The target is a DUF5675 domain-containing protein from Algoriphagus.

Target sequence: MRLVLHRKYRATLTLGRLLLGQKQLCFTQEPPKACFGKDIACLDEGVYELVAIHSEERGWEIGIGDGGKISTYVGDEKLESNSIYPVTSYRADGTPLFTKLAFFKLMERLEREWERGEIVELQIVSERVPYLLESCLEQSYC

Starting minibinder sequence: QSIREIIMDPNTQDASDFKELFLQNAGKIGGLSADEVRALSNKELREEYPDEGVAALERMFAQ

Predicted complex (target, then binder):
């Protein structure tokens, strides 16, 4: 199974849509792209394998390649590097809604595939325009 | 774990989002108008209209 994450880069936040074929499973939030010079950054674009990971503090999460994860917000909605945060919907002011539910529904879907012995991949891409106009090139003049 | 279990746990952020679901779907959930939803607390909506809220979320994921 292959999921596709379509991103839009912003200065303080990366927004996305997670797709399976033609179906949008959820929205996503991630840290900004590294070229924006913040202390945290999103994963590089590419193809990654998704695996279940577990910790005492966070319980079950979804591991992405080496060091990335799909997870839920912690405390003050602080984002972590290389982390993707599922979102069900947005309030009119842009506040993410039902984020634990979005993660739970995604995990439930992946668990069914893993139980069948299937490999789950995540392809991370930007929208056609954003990487042609990539903020990194623009920010390198700032 | 189920949609209901997540949404009805008052310690989750998601439980605090319940009222916004009704506001965004005024007139479509439980027959409540926008004014009727505004007059109820998030807790009251979870207590009085739990099944209606869960069904609305299930429809969102079924799309």
């Amino acid at each position: 199974m292959r999921l596709v994450l379509h991103r839009k880069y912003r200065a303080t936040l990366t927004l996305g849509r997670l797709l399976l074929g033609q179906k949008q499973l959820c929205f996503t939030q991630e840290p900004p792209k590294a070229c924006f010079g913040k202390d945290i950054a999103c994963l590089d674009e590419g193809v990654y394998e998704l695996v279940a990971i577990h910790s005492e503090e966070r319980g079950w999460e979804i591991g992405i390649g080496d060091g990335g994860k799909i997870s839920t917000y912690v405390g003050d909605e602080k984002l972590e590097s290389n982390s993707i945060y599922p979102v069900t919907s947005y309030r009119a002011d842009g506040t993410p809604l039902f984020t634990k539910l979005a993660f739970f529904k995604l995990m439930e879907r992946l668990e069914r595939e893993w139980e069948r012995g299937e490999i789950v991949e995540l392809q991370i891409v930007s929208e056609r325009v954003p990487y042609l106009l990539e903020s990194c090139l623009e920010q390198s003049y700032c | 774990q189920s949609i209901r279990e997540i949404i009805m746990d008052p310690n989750t952020q998601d439980a605090s989002d319940f009222k916004e679901l009704f506001l965004q779907n005024a007139g479509k959930i439980g027959g409540l108008s926008a004014d009727e939803v505004r007059a109820l607390s998030n807790k009251e909506l979870r207590e009085e209209y739990p099944d209606e809220g869960v069904a609305a979320l299930e429809r969102m994921f079924a799309q």

Nothing here rests on binding measurements; every structure and outcome is a prediction.

The first mutant, D14E in the binder's second helix, ranked far lower than the starting design, which remained the reference. D14 had packed against target F98 and K100 and hydrogen-bonded to the backbone of T99, K100 and L101, where a target helix begins. With glutamate, the binder could not be placed reliably. Since the charge was unchanged, the extra methylene probably put the carboxylate out of register with that backbone.

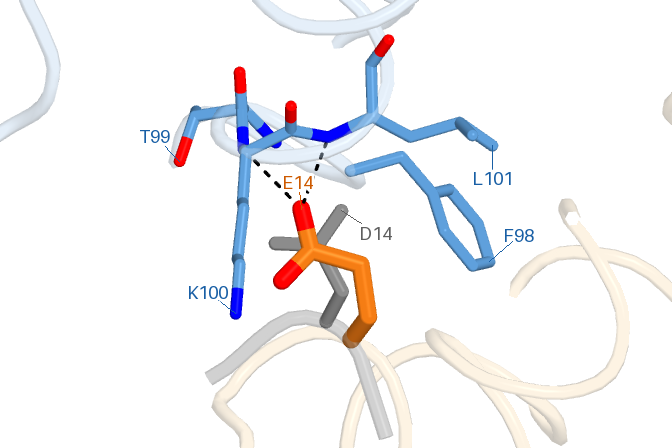
D14E is shown with the old side chain in gray, the new one in orange, and target F98, T99, K100 and L101 in blue. In every panel, a dashed line is a polar contact in that particular model; the discussion ignores those that don't recur across predictions.

F61Y, in the binder's fourth helix, ranked higher and became the reference. Phenylalanine had lain against target T88, L101 and K105. Tyrosine kept that packing and added a hydrogen bond to T88, although a bond from its backbone to target K23 was no longer seen. The site appears to suit an aromatic ring with a polar tip that can pair with the threonine.

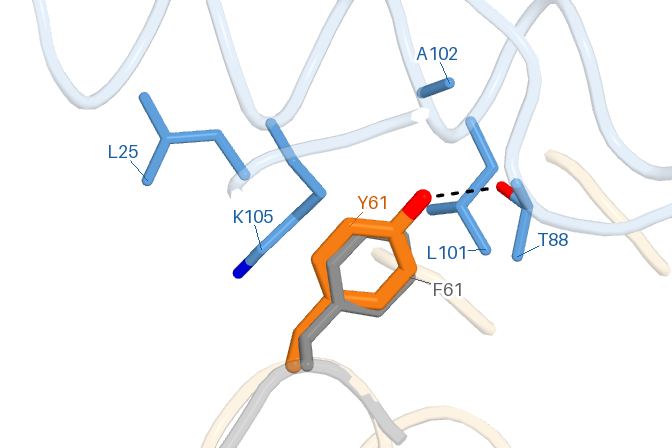
Binder mutation F61Y is shown among target L25, T88, L101, A102 and K105.

Next door in the same helix, M60H was predicted to be harmless, leaving the ranking about level. Methionine had only grazed target T88 and S89, whereas histidine settled against T88. The closer contact brought no evident benefit, and the reference kept M60.

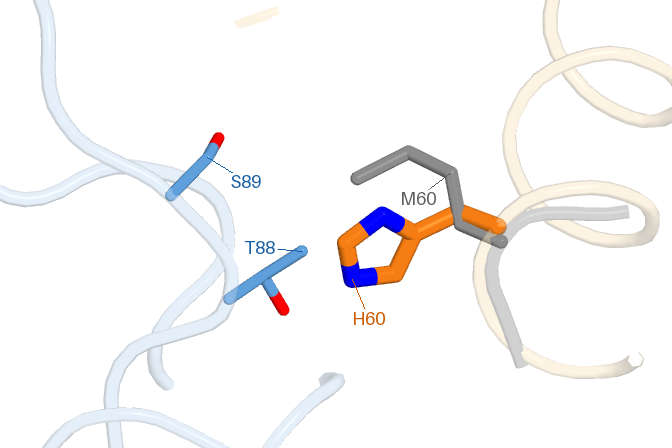
Binder mutation M60H is shown beside target T88 and S89.

I3P, in the binder's first helix, was predicted to be very harmful. I3 had made a hydrophobic contact with target L101, and the mutant had no dependable binding position. Proline has less reach than isoleucine and restricts the backbone, so it may have both removed packing and altered the start of the helix.

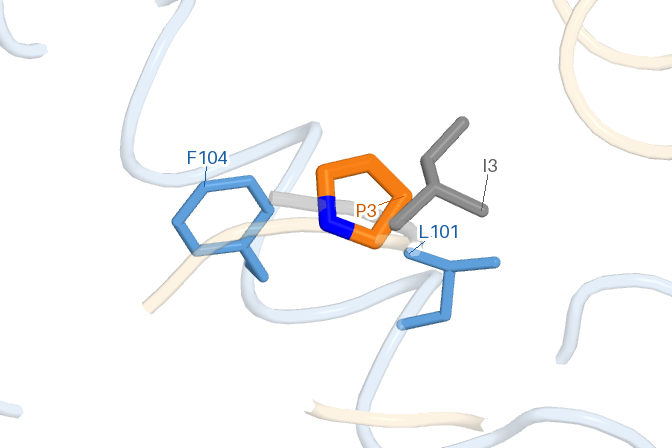
Binder mutation I3P is shown with target L101 and F104.

At the binder's N-terminus, Q1M ranked about the same as the reference and was not kept. Glutamine had brushed target F104, and methionine found no lasting partner. This loop position seems to contribute little, even with a hydrophobic side chain on offer.

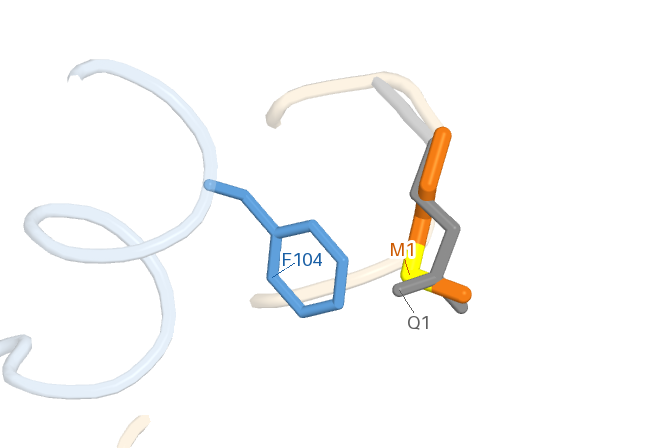
Binder mutation Q1M is shown with target F104.

The double mutant D17P and L57E ranked far lower. In the binder's second helix, D17 had packed against target L97 and F98 and hydrogen-bonded to the F98 backbone. In the fourth, L57 had met target F98 and L101. No convincing complex emerged for the mutant. Proline could have cost the hydrogen bond and bent the helix, while glutamate would bring a charge to a hydrophobic patch; either might account for the result.

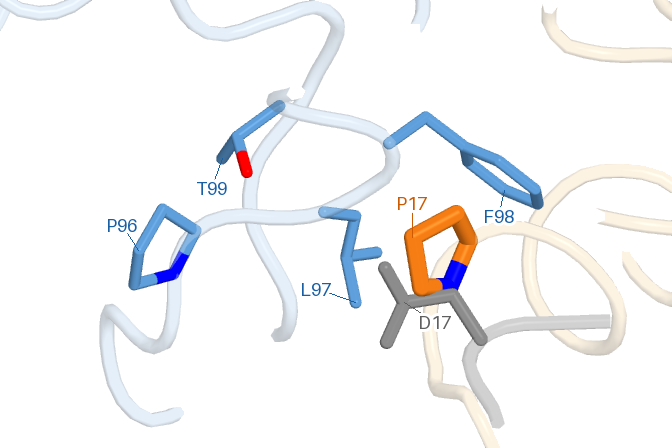
D17P is shown with target P96, L97, F98 and T99, with the mutant laid onto the earlier design's pose.

Combining L57Q with Q63D was also predicted to be very harmful. The mutations replaced the binder leucine lying against target F98 and L101 and the terminal glutamine whose backbone bonded to target K23, and the binder's placement became uncertain. A polar amide is plausibly a poor substitute for leucine here, even without a charge, but the effect of Q63D could not be separated out.

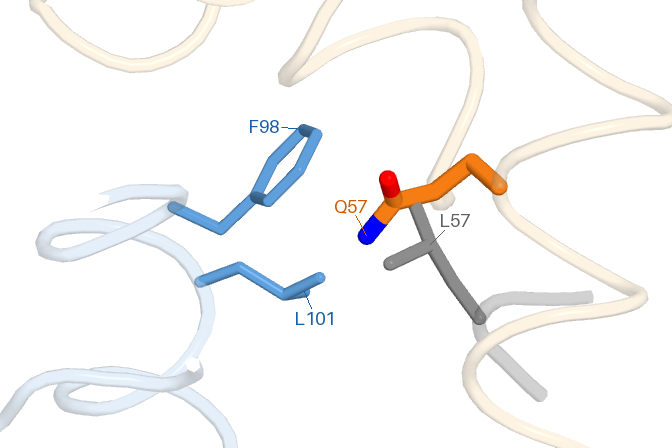
Binder mutation L57Q is shown beside target F98 and L101.

P50V, in the binder's fourth helix, was predicted to be helpful and joined F61Y in the reference. Neither proline nor valine made a persistent contact with the target, so the contacts do not explain the gain. Restoring a backbone NH and removing the proline ring may have let the helix adopt a more favorable shape.

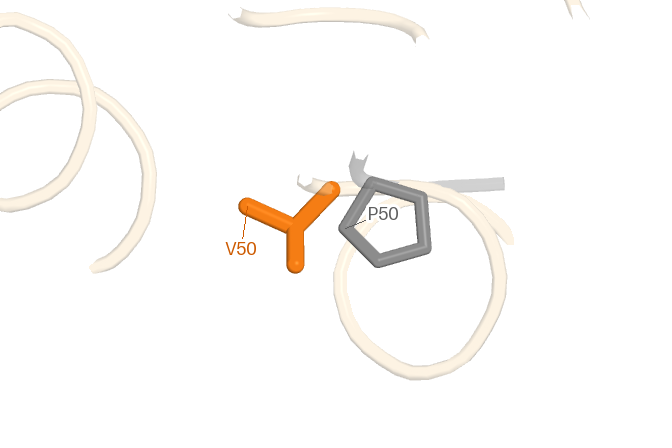
Binder mutation P50V is shown with no target residue close enough to be drawn.

With I7E in the first helix, the binder ranked far lower. I7 had rested against target F98, a ring also contacted by binder L21 and L57, and the mutant lacked a well-defined bound arrangement. A carboxylate is costly to strip of water and was probably ill suited to this hydrophobic cluster.

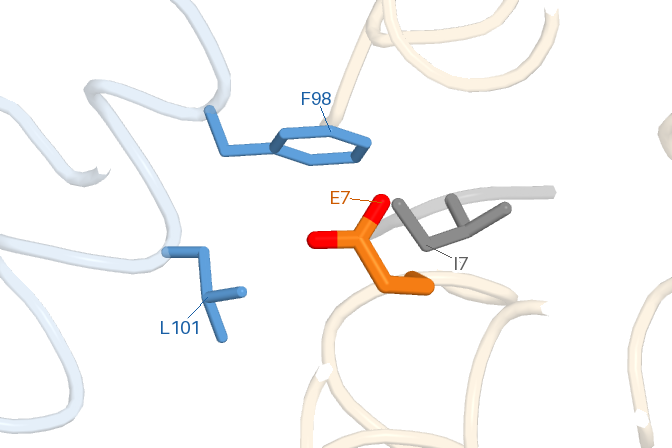
Binder mutation I7E is shown with target F98 and L101.

E20Y, in the binder's second helix, ranked lower than the reference. Glutamate had packed against target R91 and L97 and formed a salt bridge with R91. Tyrosine preserved the packing but offered a hydrogen bond in place of the salt bridge, while elsewhere binder Q1 gained contact with target F104. The decline suggests that the arginine is better matched by an opposite charge than by a neutral aromatic side chain.

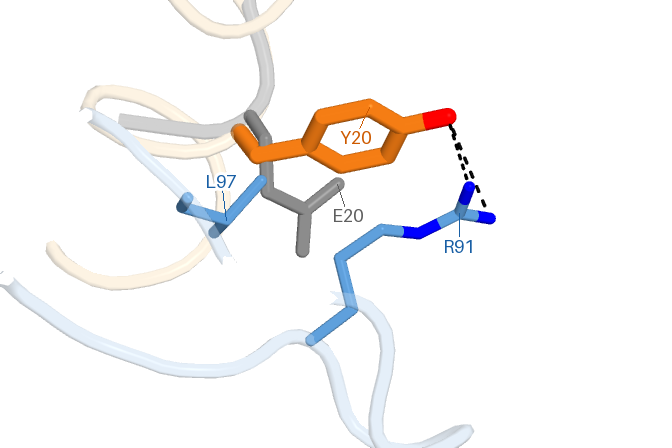
Binder mutation E20Y is shown beside target R91 and L97.

Together, I7R and D17N were predicted to be very harmful. Both original binder residues had engaged target F98, I7 through packing and D17 also through a hydrogen bond to its backbone. The mutant gave no trustworthy model of the complex. Arginine would put a long, charged chain in a hydrophobic site, and asparagine keeps the size of aspartate but is a weaker hydrogen-bond acceptor. Which mattered more remained unresolved.

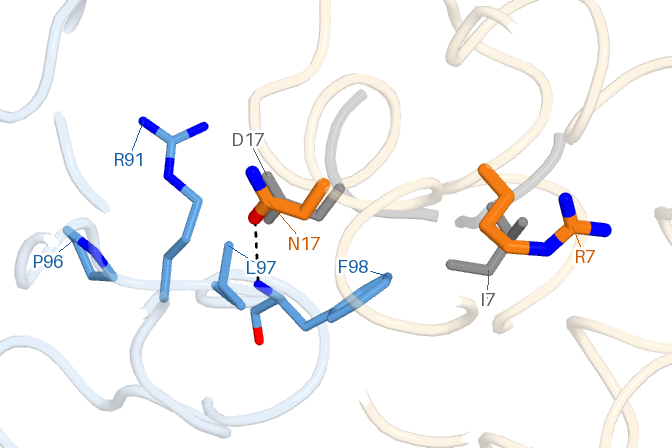
Binder mutations D17N and I7R are shown with target R91, P96, L97 and F98.

The mutant carrying S16A and M60H ranked higher, and both mutations entered the reference. Binder position 16 had no consistent target contact as serine or alanine. H60 packed against target T88, which methionine had only skimmed, and binder Q1 came to rest on target F104. Alanine favors helices and may have steadied the second helix, which carries D14, D17 and E20. M60H alone had changed little in an earlier reference, hinting at a role for S16A or for the combination, but S16A was never tried by itself.

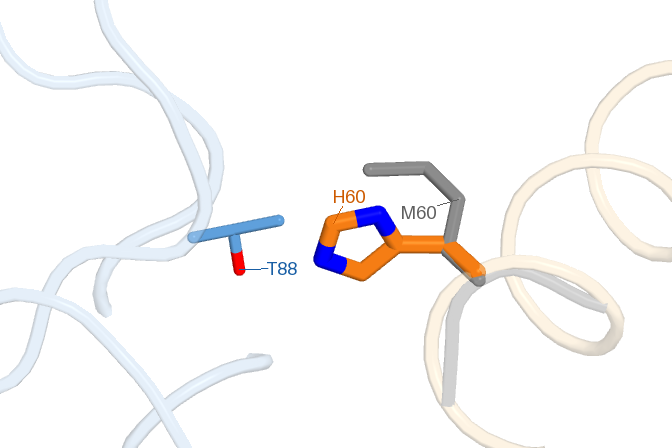
Binder mutation M60H is shown beside target T88.

I3L paired with D17F ranked far lower than this reference. Binder I3 had touched target L101, and D17 had engaged target L97 and F98; after the mutations, it was unclear where the binder would sit. Phenylalanine is bulky, and its side chain cannot replace the hydrogen bond to the F98 backbone. That is a plausible cause, although the different branching of leucine at position 3 may also have mattered.

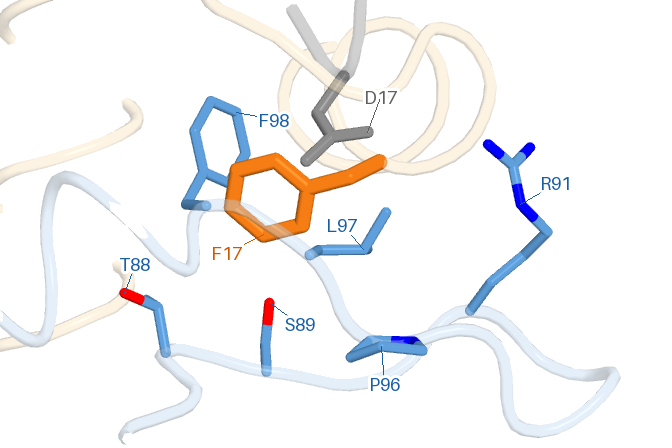
D17F is shown with target T88, S89, R91, P96, L97 and F98, with the mutant superimposed on the earlier design's pose.

D14P was predicted to be very harmful. The binder's aspartate had bonded to the backbone of target T99, K100 and L101, whereas proline held no stable contact with the target. Binder I6 also lost its packing against target K100, and a new contact between binder Q13 and target F98 did not compensate. Taken with D14E, this suggests that the site needs both a hydrogen-bonding group and the short reach of aspartate.

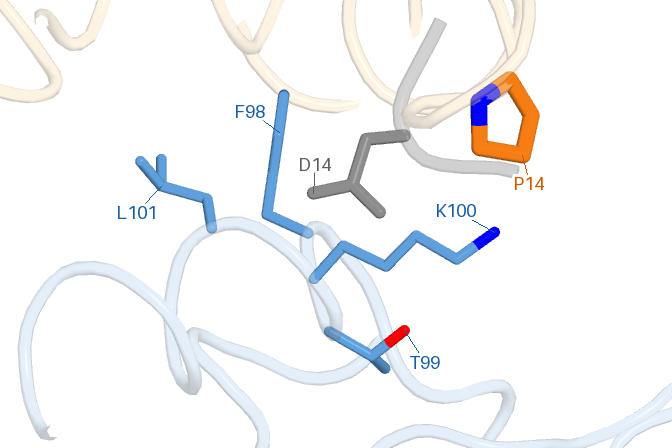
Binder mutation D14P is shown with target F98, T99, K100 and L101.

The mutant with L21V in the binder's second helix and L57Y in its fourth ranked far lower than the reference. Both leucines had lain against target F98, with L57 also reaching target L101, and the mutant could not be positioned with any certainty. Valine is shorter and may have left a gap, while the larger tyrosine may have crowded the same patch. The two effects could not be told apart.

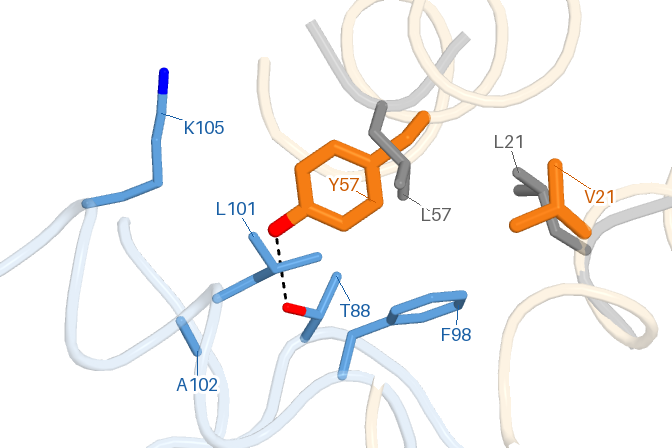
Binder mutations L57Y and L21V are shown with target T88, F98, L101, A102 and K105.

The single mutation D17M ranked far lower. Methionine still lay against target L97 but lost both the packing and the backbone hydrogen bond at F98. Binder Q13 gained a hydrogen bond to the backbone of target P96, without rescuing the mutant. With no accompanying mutation, this result showed that position 17 mattered in its own right, most likely because a nonpolar side chain cannot satisfy the target loop's backbone.

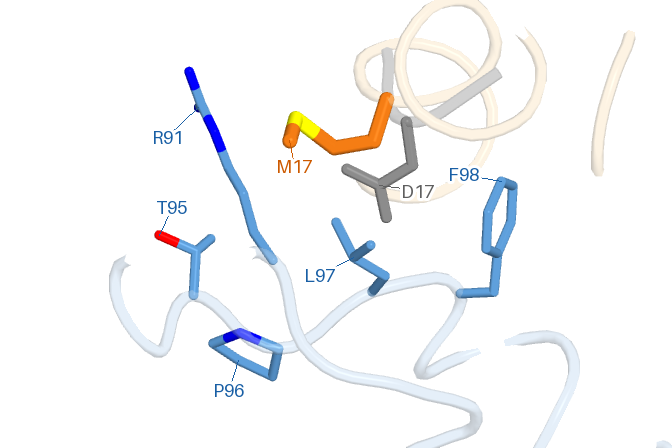
Binder mutation D17M is shown with target R91, T95, P96, L97 and F98.

The best design overall carried S16A, P50V, M60H and F61Y. It ranked far higher than the starting design, and its interface was predicted with confidence.

Final minibinder sequence: QSIREIIMDPNTQDAADFKELFLQNAGKIGGLSADEVRALSNKELREEYVDEGVAALERHYAQ

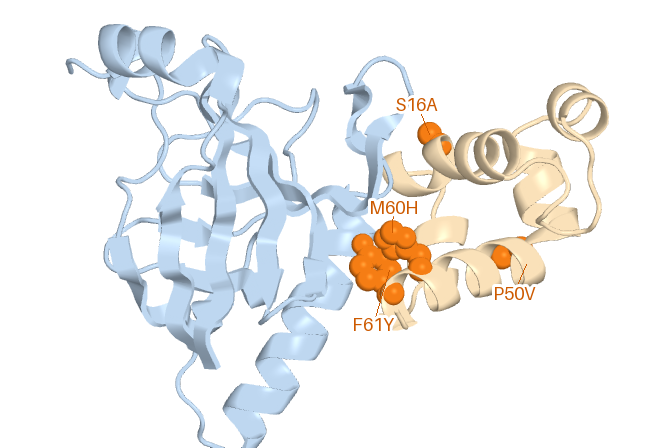
The whole final complex is shown with the target in pale blue, the binder in pale orange, and the side chains that differ from the start as orange spheres.

Against this target, the predictions favor a binder that satisfies the target backbone from F98 to L101 with two short carboxylates, D14 and D17. Every mutant that replaced either one ranked far lower, even when the change was only to glutamate at position 14. They also favor an acidic side chain at binder position 20, where glutamate paired with target R91.

Around these polar anchors, the predictions favor aliphatic side chains at binder positions 3, 7, 21 and 57, covering target F98 and L101, although the evidence for 21 and 57 came only from double mutants. Binder I6, against target K100, L101 and F104, and Q24, bonded to the backbone of target Y90, also belonged to the interface but were never varied. At binder position 61, tyrosine was preferred to phenylalanine, probably for its hydrogen bond to target T88, and histidine was at least tolerated at 60. Away from the interface, valine was preferred to proline at 50, and alanine at 16 was part of a helpful pair. The changes to avoid, on these predictions, are prolines at contact positions in the binder's first two helices, charged, polar or differently sized side chains in the hydrophobic cluster on target F98, and the loss of either anchoring aspartate.